# Fitting a minibinder to a DUF3168 domain-containing protein

How does a small helical protein grip a surface built largely of strands and loops? Our site, on a DUF3168 domain-containing protein, mixes aromatic and aliphatic side chains with charges and backbone polar groups. Covering the greasy parts pays, but a polar group stripped of water needs a new partner.

Here is the target: MFEITTDYFAAQNPLKQALEQVPGIKRVYLSDELANVKEDVQTTPSIHLMYYGDNLPESKNAGHLMQLTQTWIVVLVVRKQDTNAGEHITNIIRAMAGKVLNGTGPWLRVNTPAKPQFTKGHAYYPLAFTCQMRLKGAL

And here is our 69-residue starting binder: SNAIIALFILIAAAALLRNGRLSASRVRLAKSLLDDEDYREATEEAKEWMDENYGPGAFEEFRREVRRR

None of these binders has been made or assayed, so every structure and binding effect is a prediction. Each round mutates the reference, meaning the best design so far.

## Helix 1 and the neighbouring contacts

Round 1 changes A to G at position 15, where the alanine rests against the target's Y52. Predicted binding is essentially unchanged, and we keep the alanine. Glycine only grazes Y52, while the binder's R26 gains a hydrogen bond to the target's S31. The methyl group seems to matter little.

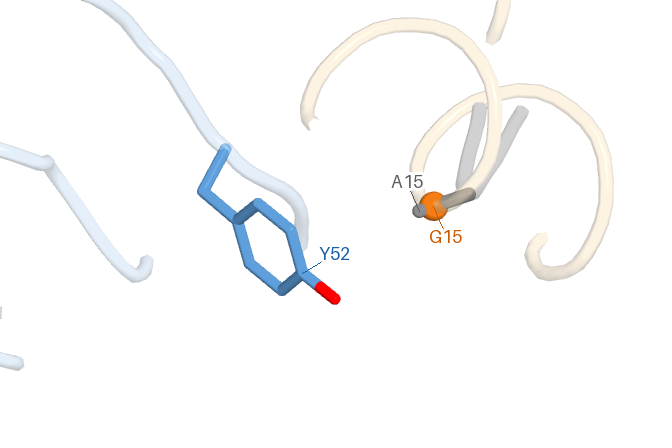
A to G at position 15 beside the target's Y52, with the old side chain gray, the new orange and target residues blue. These views use one predicted model apiece and draw its polar contacts as dashes; some don't hold up in repeat predictions, and the text doesn't count them.

Round 2 pairs R to I at position 21 with L to W at position 33. The arginine forms a salt bridge with the target's D54, and the leucine touches its L34. The pair is predicted to impair binding and is dropped. No reliable pose emerges. Isoleucine cannot replace the salt bridge, but the bulky tryptophan may share the blame.

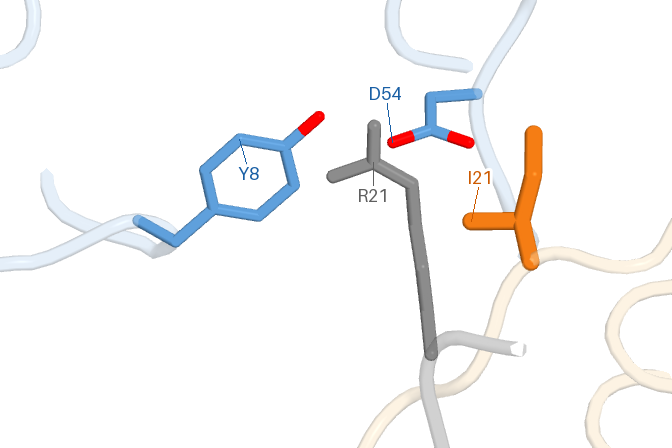
R to I at position 21, near the target's Y8 and D54.

Round 3 brings I to V at position 4 and F to Y at position 8. On the target, the isoleucine meets Q117, T119 and Y124, and the phenylalanine lies among M50, V75, A114, Q117 and P126. This variant is expected to be a stronger binder and becomes the reference. Valine gives up T119. Tyrosine keeps the ring's contacts, adds Y124 and hydrogen-bonds to the target's K115 backbone. That hydroxyl plausibly helps, though neither mutation is tried alone.

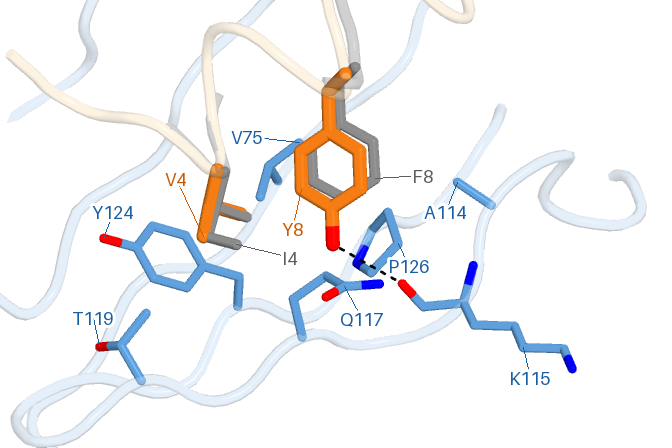
I to V at position 4 and F to Y at position 8, among target residues including K115, Q117 and Y124.

In round 4 we have I to L at position 5 and L to A at position 7. The isoleucine contacts the target's H48 and Y124, while the leucine skims its Q117. Predicted binding is weaker, so the reference stands. Without a dependable pose, we can only suspect that altered branching or the shorter side chain spoils the fit.

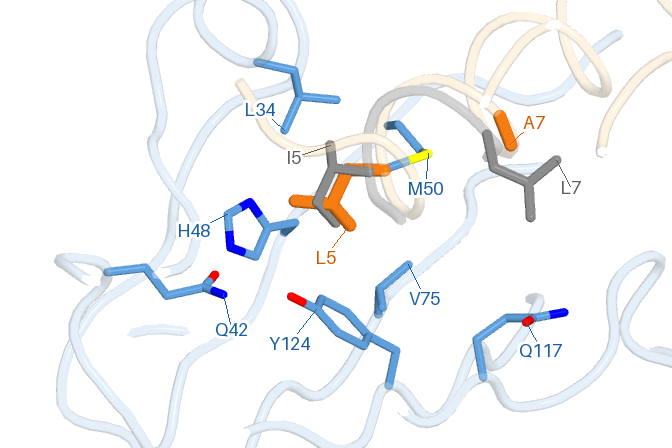
I to L at position 5 and L to A at position 7, near the target's H48, Q117 and Y124.

## The face of helix 2

Round 5 changes L to Y at position 29, where leucine just brushes the target's S31. The result is expected to be a much weaker binder, and we discard it. It cannot be placed with confidence. Perhaps there is too little room for an aromatic ring.

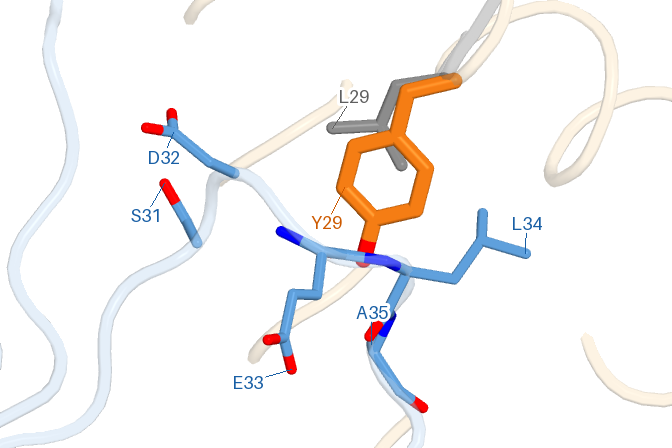
L to Y at position 29, overlaid on the earlier design's pose beside target residues S31 to A35.

Round 6 combines L to Y at position 29 with S to W at position 32. The leucine lightly touches the target's S31, and the serine has no consistent partner. Predicted binding is far weaker, and neither mutation stays. The pose is again uncertain, and the tyrosine alone could explain the loss.

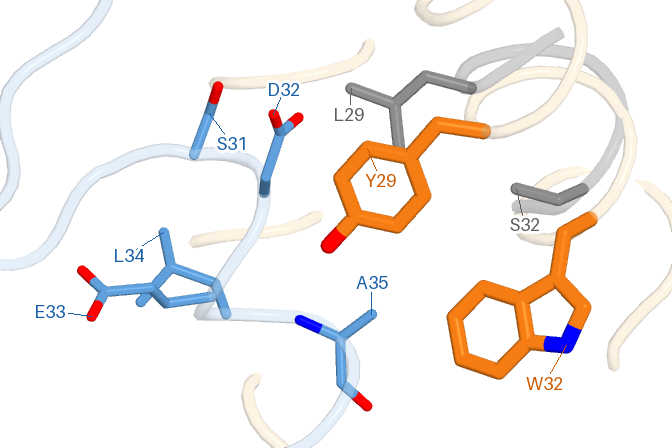
L to Y at position 29 and S to W at position 32, facing target residues S31 to A35.

## The two ends of helix 1

Round 7 makes L to A at position 16 and N to S at position 19. The leucine covers the target's Y51, Y52 and G53, and the asparagine hardly reaches its D54. Together the mutations are predicted to improve binding, and both carry forward. Alanine touches Y51 and makes a backbone-to-backbone hydrogen bond with Y52, while serine hydrogen-bonds to D54. The binder's R21, S23 and L29 also settle against the target's Y8, F9 and S31, respectively. Smaller side chains may let the helix approach the strand more closely.

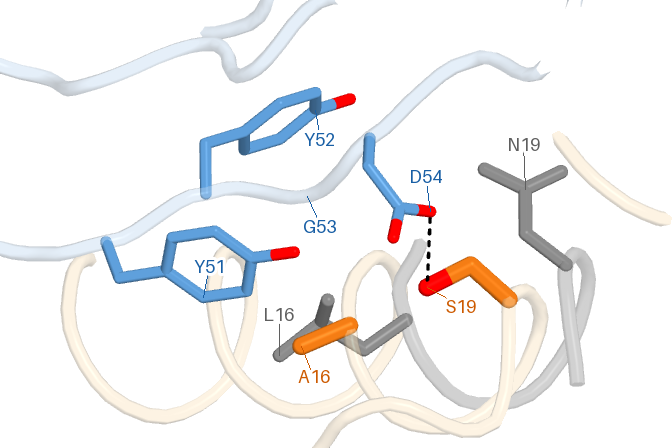
L to A at position 16 and N to S at position 19, along target residues Y51 to D54.

Round 8 is V to S at position 4, where valine leans on the target's Q117 and Y124. This is predicted to impair binding severely, so valine stays. No trustworthy pose results, but a small polar group is probably a poor substitute for hydrophobic contact with Y124.

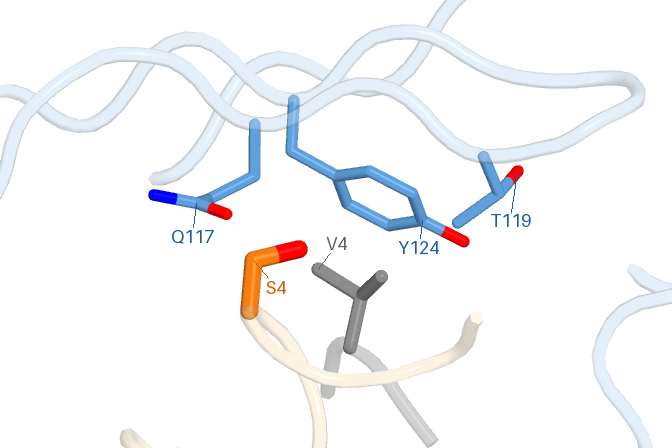
V to S at position 4, beside the target's Q117, T119 and Y124.

## The helices around the target's Y51 and Y52

Round 9 introduces A to I at position 15, R to Q at position 26 and L to Y at position 29. On the target, the alanine touches Y52, the arginine touches F9 and hydrogen-bonds to Q12, and the leucine meets S31. Predicted binding is much weaker, and the reference holds. There is no reliable pose to inspect. Tyrosine is again a suspect, though isoleucine may add crowding.

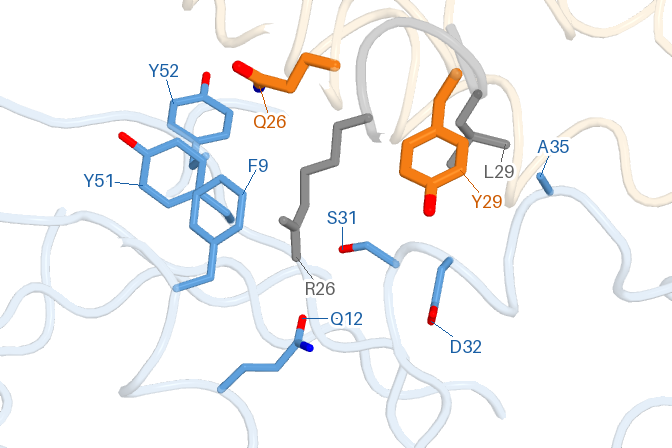
R to Q at position 26 and L to Y at position 29, near the target's F9, Q12 and S31.

Round 10 introduces R to Q at position 26, L to V at position 29 and Y to H at position 54. The arginine and leucine have those same partners, while the tyrosine, in helix 3, grazes the target's Y52. We expect a stronger binder, and all three enter the reference. Glutamine hydrogen-bonds to the target's Y51 backbone, valine contacts its D32, and histidine has no lasting contact. The backbone bond may contribute, but we cannot apportion the credit.

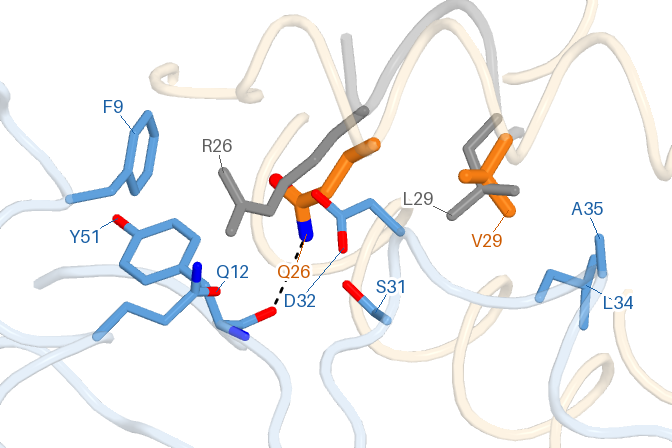
R to Q at position 26 and L to V at position 29, near the target's F9, D32 and Y51.

Round 11 changes S to R at position 25, where serine makes glancing contact with the target's D32. The mutation is predicted to impair binding and is set aside. Arginine forms a salt bridge with D32, but the binder's Q26 loses its bond to the target's Y51 backbone. The charge pair apparently fails to repay that loss.

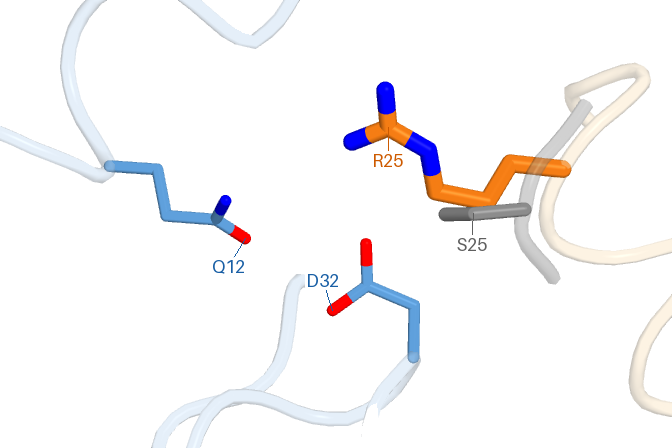
S to R at position 25, with the target's Q12 and D32.

Round 12 takes A to S at position 12 and A to V at position 15. Both alanines lie against the target's Y52, and the first also meets its M50. Predicted binding is far weaker, so both alanines remain. The new residues still touch Y52, but serine loses M50. Added polarity, added bulk or both may disturb a close fit.

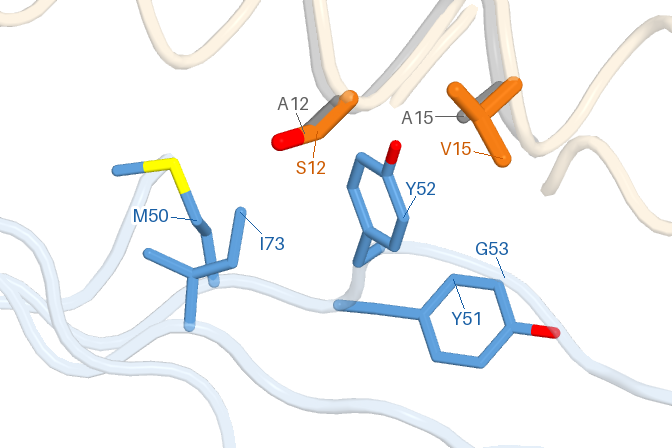
A to S at position 12 and A to V at position 15, against the target's M50 and Y52.

## The loop between helices 1 and 2

Round 13 is R to P at position 21. The arginine rests on the target's Y8 and forms a salt bridge with its D54. This design is expected to be a weaker binder and is not kept. Proline retains Y8 but loses D54, a likely cost. Contacts also shift elsewhere: some appear, but the binder's N2 loses its hydrogen bond to the target's Q42, and the binder's I5 leaves the target's Y124.

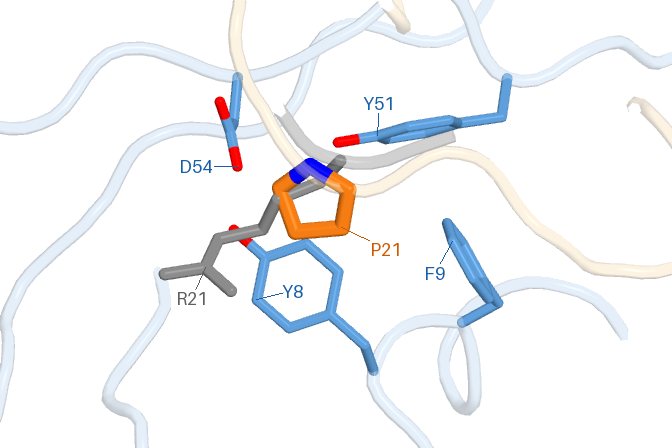
R to P at position 21, near the target's Y8, F9, Y51 and D54.

Round 14 changes S to T at position 23, where serine sits against the target's F9. The change is predicted to impair binding greatly, and serine stays. Threonine still touches F9, so the contacts do not explain this result.

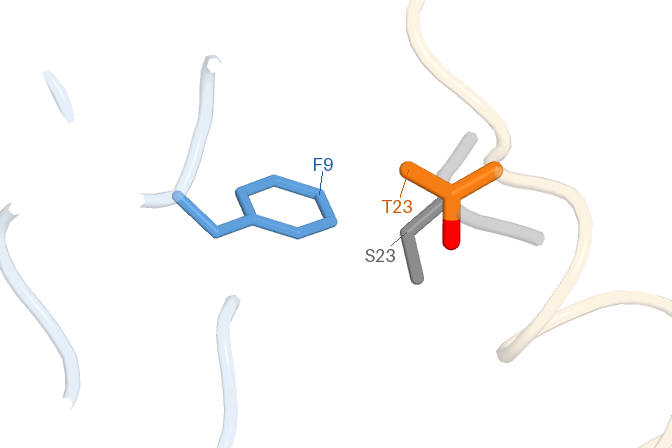
S to T at position 23, beside the target's F9.

Round 15 is R to S at position 21, replacing the arginine that engages the target's Y8 and D54. Predicted binding is stronger, giving us a new reference. Serine touches the target's Y8 and Y51 and hydrogen-bonds to Y51 and D54. Alongside isoleucine and proline, this suggests that D54 favors a polar partner, which need not be charged.

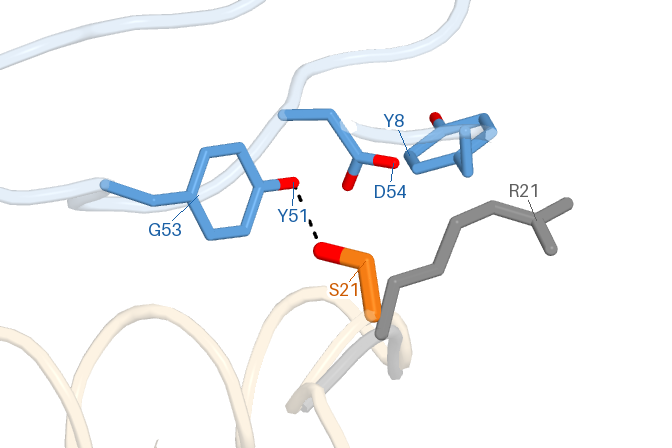
R to S at position 21, among the target's Y8, Y51, G53 and D54.

Round 16 changes L to A at position 22, where leucine has no persistent target contact. The mutation is predicted to improve binding, and we keep it. Alanine only brushes the target's F9, but the binder's Q26 and W49 now nestle against the target's Y51 and P113, respectively. The benefit is probably indirect, perhaps through how the loop settles.

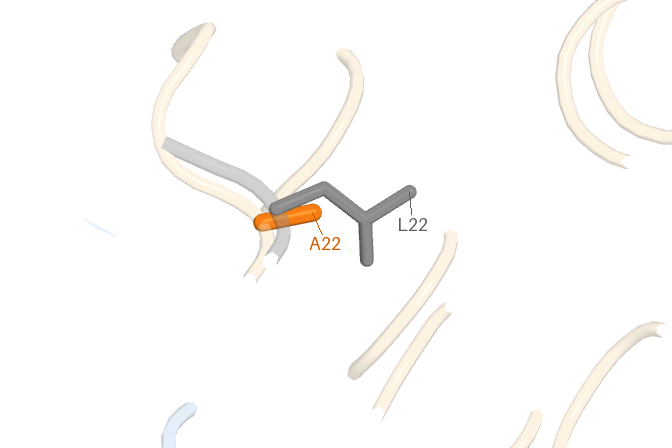
L to A at position 22, with no target residue near enough to draw.

## The whole interface

The best design comes from round 16 and is expected to be a far stronger binder than the start.

Its sequence is: SNAVIALYILIAAAAALRSGSASASQVRVAKSLLDDEDYREATEEAKEWMDENHGPGAFEEFRREVRRR

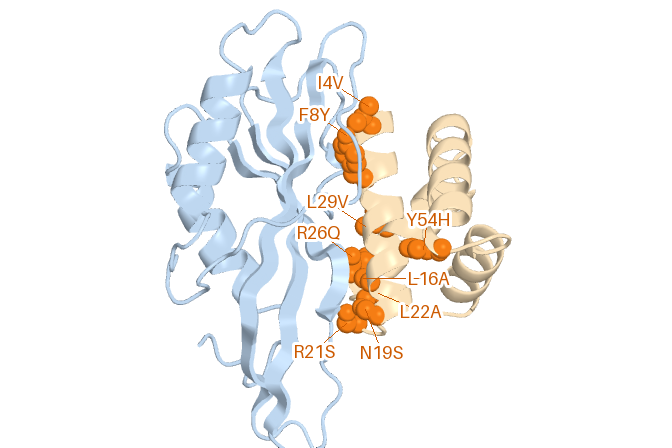
The final complex, with the target pale blue, the binder pale orange and side chains that differ from the start as orange spheres.

So what does this target want? The predictions favor a hydrophobic face on helix 1. The binder's V4 and I5 meet the target's Y124, and the binder's I9 meets the target's L34 and M50. Tyrosine at position 8 combines ring packing with hydrogen bonds to the target's backbone. Alanines at positions 12, 15 and 16 fit closely along the target's strand from M50 to Y52.

Around that face, they favor neutral hydrogen-bonding side chains: asparagine at position 2 for the target's Q42 and Y124, serines at 19 and 21 for its D54, and glutamine at 26 for its Y51 backbone. Alanine suits binder position 22, serine suits 23, and a modest aliphatic residue suits 29.

In the binder, the predictions argue against serine at 4, proline at 21, threonine at 23, tyrosine at 29 and, less certainly, extra polarity at 12 or bulk at 15. They also discourage arginine at 25, where a new salt bridge comes with the loss of a hydrogen bond to the target's backbone.